# Editing a nanobody against a Bacillales post-transcriptional regulator

Our target is a post-transcriptional regulator from Bacillales: MGVEEISNMQFDVDIQMMCKSKAEEFRLIGYEHVTGKDIWTCVSSKYAKEGIPPLYKLANDILSLKVTSFMNFMTMSAYRGATFD

Our starting nanobody, numbered sequentially along the chain, is: ELQLVESGGGLVQAGGSLTVSCAASGFTFSLYSMGWSRQAPGKERELVAGINLFGSTKYADTVKGRFTISRDNAKNTLYLQMNSLKPEDTAMYYCARIESDLDDGKDYVYWGQGTQVTVSG

Backbone model:
């Protein structure tokens, strides 16, 4: 953690806040362990092939993410061998 | 597997220029912020340049105006152009992949093996 700890290099504040807000939205409807990192992992999964989109499209992808799409993604891939508690 | 392989280091005279490169593999390069750190003997490692996934850059004050970070996502390659080099720039230079924790606001850094840059006066 020490010298490796560097704040806020990857995301501007708006993207970080959108991911955290979407995670809170999903927590409020019953998915209590969703984190901003989980939201980013889900949203960015398609960008491996497509590349990083313009900021407006990235924001829209976060804001329009539906819980059913998110849960399907989490079930299929992000937790290879993992279990949900 | 994640690999970060630095190259291009060497001996250069003060006032000279040098470009170091980092070849990245084992992860989706375009989705991560990248950076260059350096560590001189007896000193702590410091991040001297960073570039995020949108191409926005940050520099330590000690190198601002002299160093330029860039990335080529098609080649999975990170660059650091170093101009107007000074003896105090002598250090091991490490390629860094920056992994953000969106929930605590901290970035965590993964380093390569480094490439030595030595600036003689």

Every structure and outcome here is a computed prediction, with no experiment behind it.

## 1. Position 103

We begin with aspartate 103 to isoleucine. In silico, affinity declines relative to the parent sequence, our best design so far. The binder's Asp103 hydrogen-bonds to the target backbone at Gly36 and Lys37. An isoleucine side chain cannot do that, which may explain the loss, though this variant cannot be reliably placed.

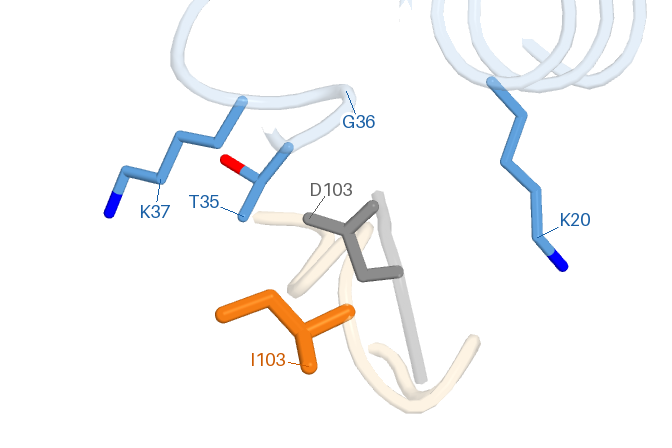
Aspartate 103 (gray) to isoleucine (orange), with target Thr35, Gly36 and Lys37 in blue. Only one of the repeated predictions is pictured each time, with dashes for its possible hydrogen bonds; a bond that most other predictions lack is treated as absent in the text.

## 2. Positions 106 and 107

Lysine 106 to arginine and aspartate 107 to tyrosine, placed together in the parent sequence, leave predicted binding about where it was. Arginine preserves the salt bridge to target Glu5. Tyrosine keeps the backbone pairing with target Ile6 while trading Met9 for Gln10. We keep neither edit.

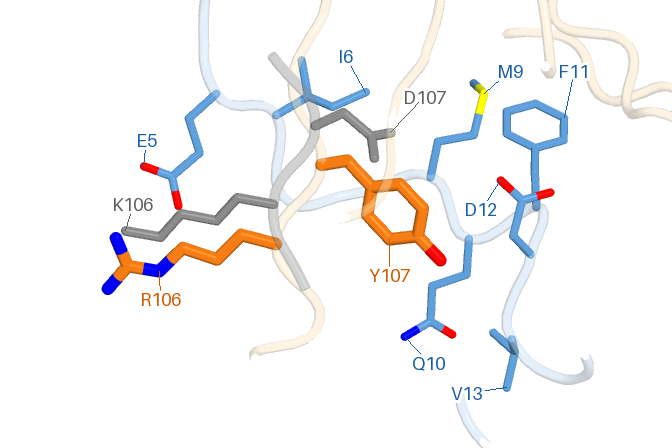
Lysine 106 to arginine and aspartate 107 to tyrosine, with target Glu5, Ile6 and Gln10.

## 3. Position 58

Next is lysine 58 to glutamine. The computed verdict is neutral, so the parent sequence stays. Glutamine still touches target Met9 and adds a hydrogen bond to Gln10's backbone, but binder Asp107 lets go of Met9, perhaps cancelling the benefit.

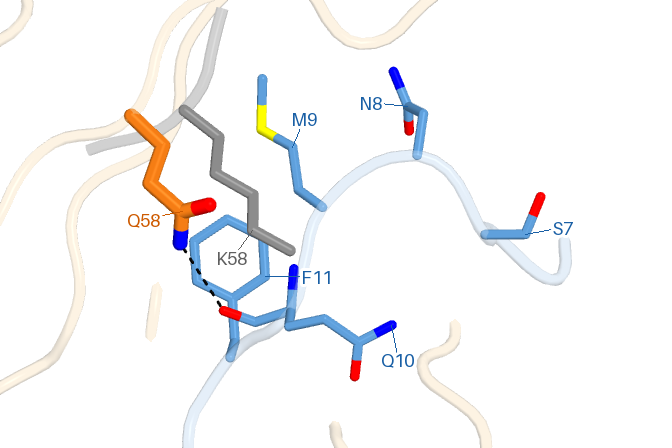
Lysine 58 to glutamine, with target Met9 and Gln10.

## 4. Position 33

In this model, serine 33 to arginine appears to leave the nanobody worse at binding. Serine has no consistent partner here, and the variant's placement is uncertain, so contacts cannot tell us why.

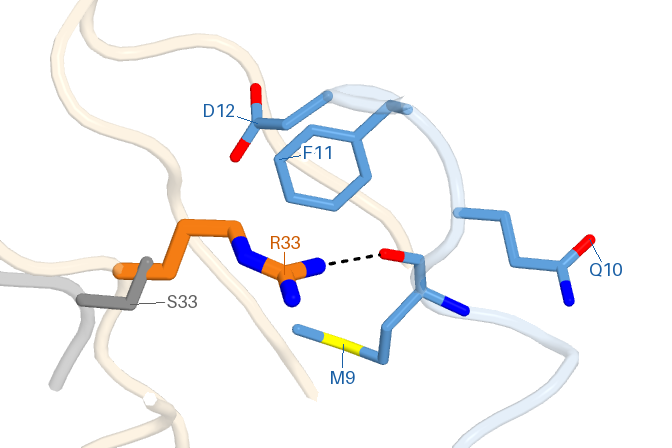
Serine 33 to arginine, with target Phe11 and Asp12.

## 5. Position 107

If we change aspartate 107 to glutamine, the variant is predicted to far outperform the parent sequence. Glutamine keeps the backbone pairing with target Ile6, leaves Met9, settles against Gln10 and Phe11, and hydrogen-bonds to Phe11's backbone. Its longer reach and neutral amide plausibly suit this loop.

Binder Leu47 also gains target Asn8 and Phe11, although the salt bridges to target Glu5 and Lys37 disappear. We carry this edit forward.

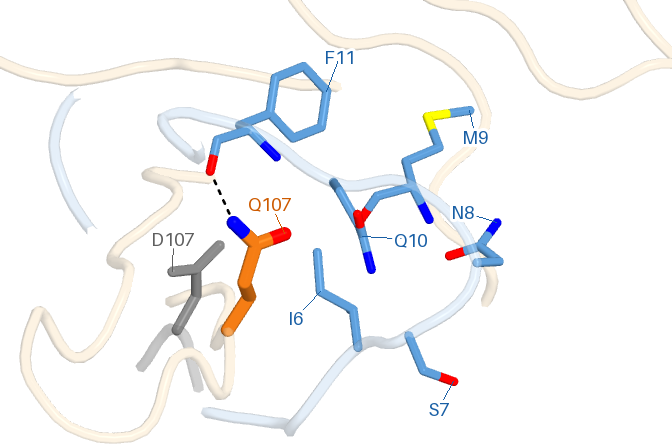
Aspartate 107 to glutamine, with target Ile6, Gln10 and Phe11.

## 6. Position 102

With leucine 102 to isoleucine, predicted affinity trails far behind the new parent sequence. Both side chains touch target Gly36 and Trp40, but isoleucine exchanges Gln16 and Lys37 for Phe11, Cys19 and Lys20. Branching nearer the backbone may reposition this binder loop, CDR3; farther away, binder Arg45 loses its salt bridge to target Glu4.

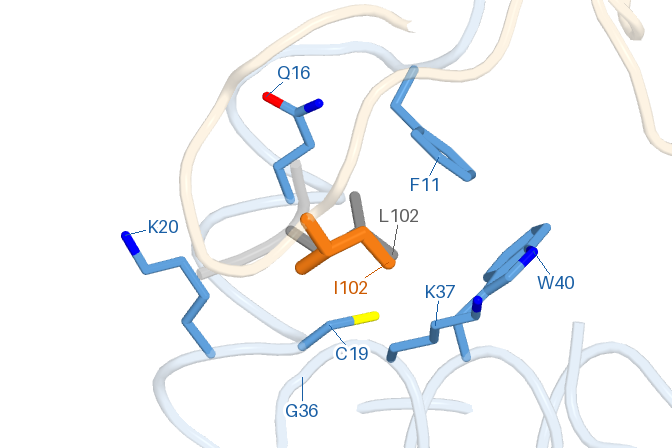
Leucine 102 to isoleucine, with target Gln16, Cys19 and Trp40.

## 7. Positions 53 and 106

Now we pair leucine 53 to isoleucine with lysine 106 to arginine. In silico, affinity is on par with the parent sequence, which we retain. Isoleucine keeps target Trp40 and Ile52 and adds Ile15, while arginine stays against target Glu5. Both seem to do much the same job as before.

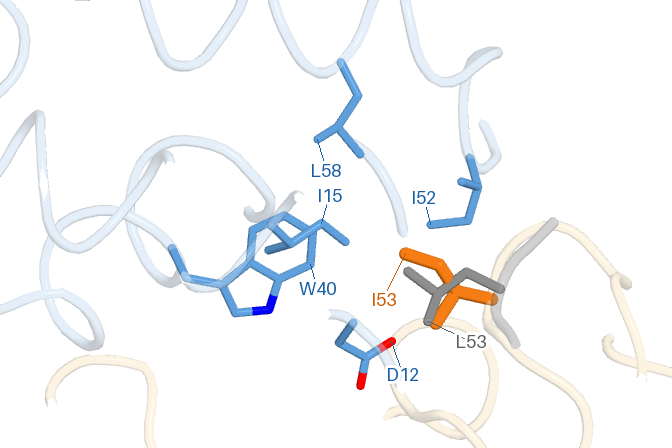
Leucine 53 to isoleucine, with target Ile15, Trp40 and Ile52.

## 8. Position 103

Aspartate 103 to arginine shifts predicted binding sharply for the worse. Contact with target Thr35 survives, but the hydrogen bond to the target backbone moves from Gly36 to His33. Gly36 lies at the start of a helix, a setting that probably prefers a short, negative side chain.

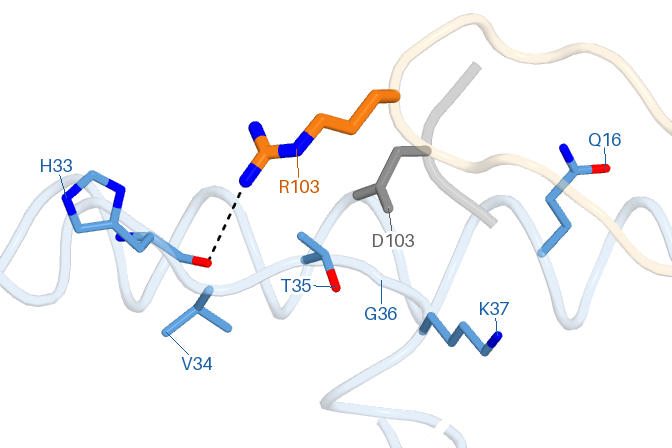
Aspartate 103 to arginine, with target His33, Thr35 and Gly36.

## 9. Positions 33 and 104

Take serine 33 to arginine with aspartate 104 to threonine. The computed verdict is a large loss. Binder Ser33 now hydrogen-bonds to target Asp12; arginine gives that up, and binder Leu47, Ser100 and Gln107 lose contacts with target Phe11. That suggests crowding, but threonine also drops a glancing contact with target Gln16, and we cannot separate the edits.

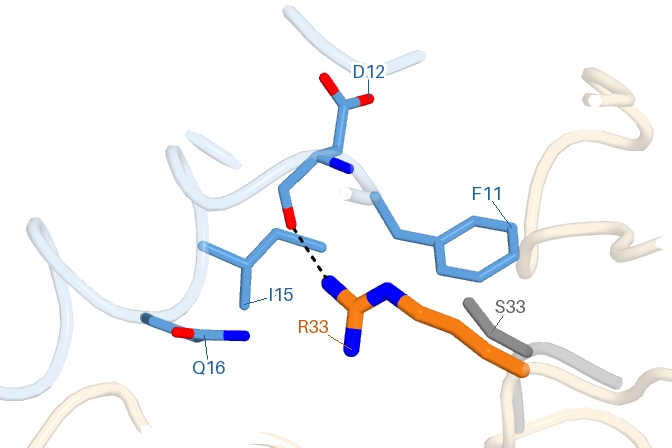
Serine 33 to arginine, with target Phe11 and Asp12.

## 10. Positions 58 and 103

In this model, lysine 58 to phenylalanine with aspartate 103 to tyrosine appears to make a far poorer binder. The original residues hydrogen-bond to the target backbone at Gln10 and Gly36, respectively. Bulky rings may disrupt both bonds, but we have no dependable structure to check.

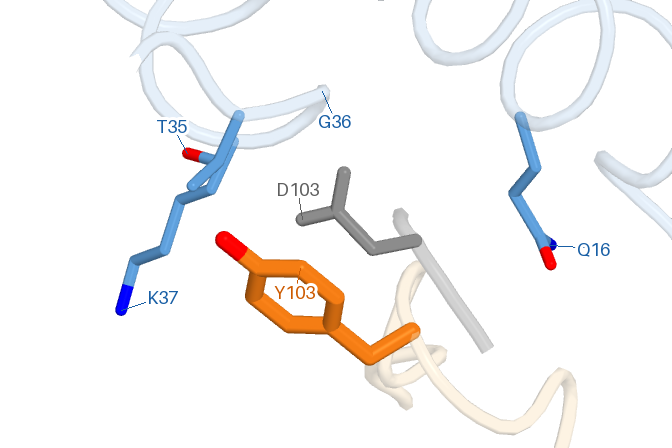
Aspartate 103 to tyrosine, with target Thr35 and Gly36.

## 11. Positions 101 and 106

If we change aspartate 101 to leucine and lysine 106 to arginine, the variant is expected to bind better than the parent sequence. Aspartate only grazes target Gln16, whereas leucine nestles against Ile15, Gln16 and Trp40. Arginine stays on target Glu5, and binder Glu99 regains its salt bridge to target Lys37.

Covering that largely hydrophobic patch seems the likelier cause, since earlier Arg106 variants are neutral, but neither edit is tested alone. We carry both forward.

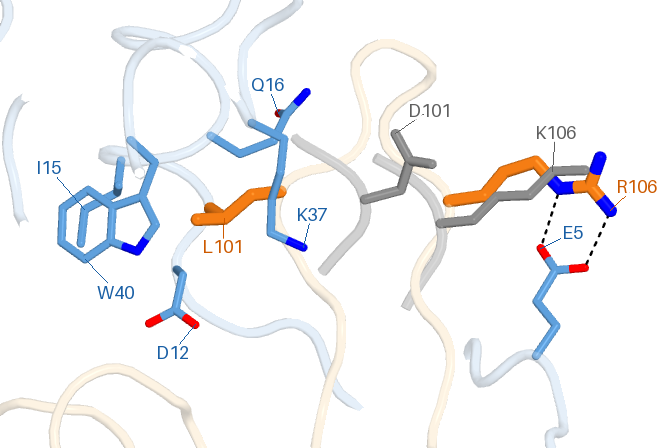
Aspartate 101 to leucine and lysine 106 to arginine, with target Glu5, Ile15 and Trp40.

## 12. Position 99

With glutamate 99 to aspartate, modelled affinity trails that of the updated parent sequence. The charge is unchanged, yet the salt bridge to target Lys37 disappears. One carbon shorter, aspartate probably cannot reach.

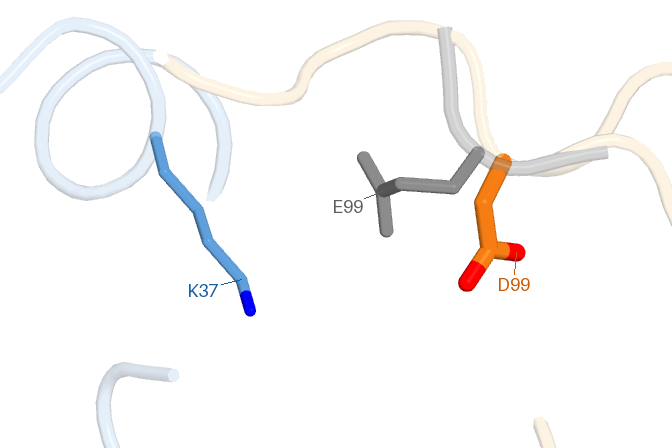
Glutamate 99 to aspartate, with target Lys37.

## 13. Positions 52 and 99

Now consider asparagine 52 to alanine with glutamate 99 to glutamine. In silico, affinity falls steeply below the parent sequence's. Glutamine has the length but lacks the charge, and merely brushes target Lys37. Alanine swaps a faint contact with target Asp12 for one with Phe11. The missing salt bridge probably matters, though both edits may contribute.

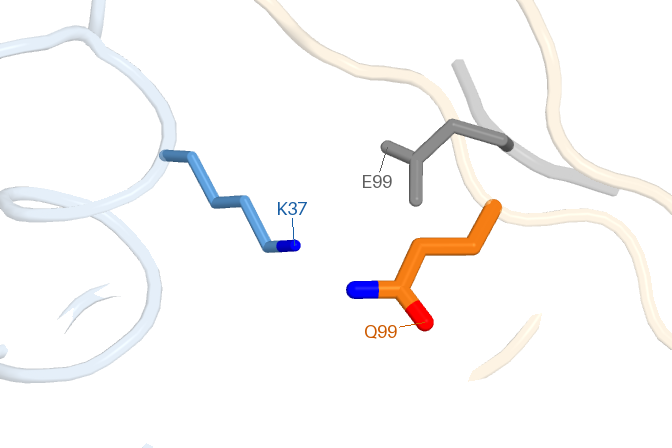
Glutamate 99 to glutamine, with target Lys37.

## 14. Position 58

Lysine 58 to tryptophan, placed in the parent sequence, shifts predicted binding very unfavorably. Lysine hydrogen-bonds to target Gln10's backbone and rests against Phe11; tryptophan lies on Met9 instead. Binder Leu47 loses target Ile6, Asn8 and Met9, as though the large ring displaces that loop.

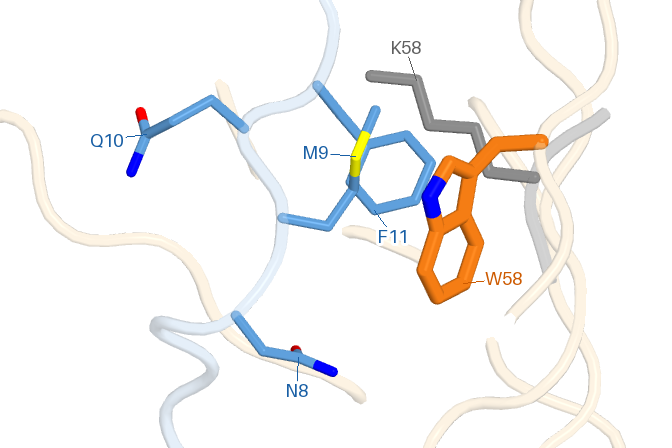
Lysine 58 to tryptophan, with target Met9, Gln10 and Phe11.

## 15. Position 106

For arginine 106 to leucine, the computed verdict is a loss. Either residue touches target Glu5, but leucine offers that acid no positive charge, a plausible cost. Binder Asp103 also loses its hydrogen bond to target Lys20 and its salt bridge to Arg27.

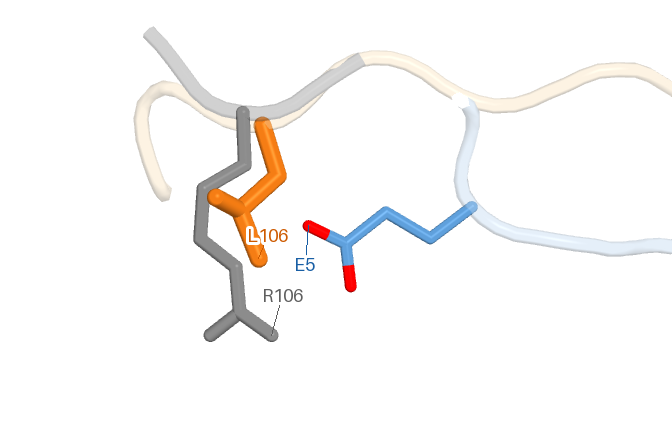
Arginine 106 to leucine, with target Glu5.

## 16. Positions 100 and 110

In this model, serine 100 to glutamine with tyrosine 110 to tryptophan appears to weaken binding greatly. Position 100 abandons target Phe11 and Asp12 for Trp40, while binder Leu101 loses target Ile15 and Trp40, suggesting competition for space. The salt bridge to target Lys37 goes too. Tryptophan keeps target Val3 and adds Met1, but its own effect is unknown.

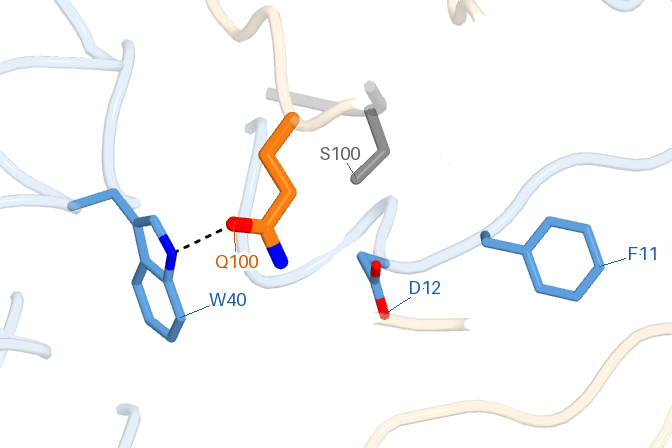
Serine 100 to glutamine, with target Phe11, Asp12 and Trp40.

## 17. Positions 105 and 107

If we change glycine 105 to leucine and glutamine 107 to leucine, the parent sequence is predicted to remain much the better binder. Binder Leu107 keeps target Ile6 and Gln10 but loses both packing and hydrogen bonding with Phe11. Position 105 only skims the target either way, though losing glycine's flexibility could also hurt.

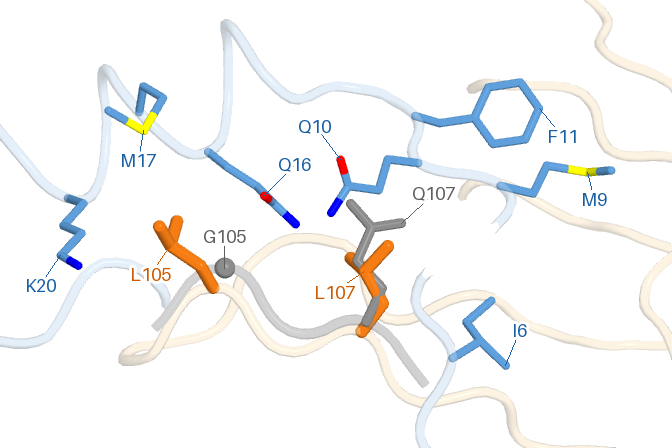
Glycine 105 to leucine and glutamine 107 to leucine, with target Ile6, Phe11 and Gln16.

## What the predictions favor

Our best design carries aspartate 101 to leucine, lysine 106 to arginine and aspartate 107 to glutamine. Its interface is confidently modelled, and it is predicted to bind far better than the start: ELQLVESGGGLVQAGGSLTVSCAASGFTFSLYSMGWSRQAPGKERELVAGINLFGSTKYADTVKGRFTISRDNAKNTLYLQMNSLKPEDTAMYYCARIESLLDDGRQYVYWGQGTQVTVSG

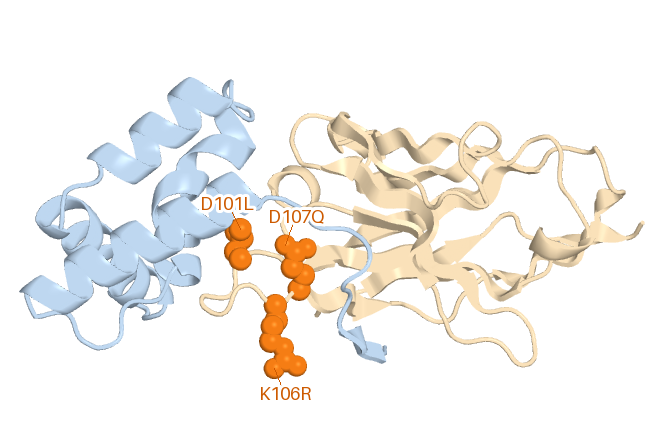
The final complex, with the target pale blue, the binder pale orange and the changed side chains as orange spheres.

So what does this target want? The predictions favor a binder that pairs backbones with target Gly2, Glu4 and Ile6 and surrounds Phe11. Glutamine at binder position 107 gives the clearest gain. Hydrophobic side chains cover the rest: binder Leu101 on target Ile15 and Trp40, and binder Leu53 and Phe54 around target Ile52.

On the binder's polar side, they favor glutamate's length and charge at 99, aspartate at 103, and a positive residue at 106. They argue against isoleucine at 102, arginine at 33 and bulky rings at 58. More tentatively, since the edit comes paired, they also favor keeping a small serine at 100.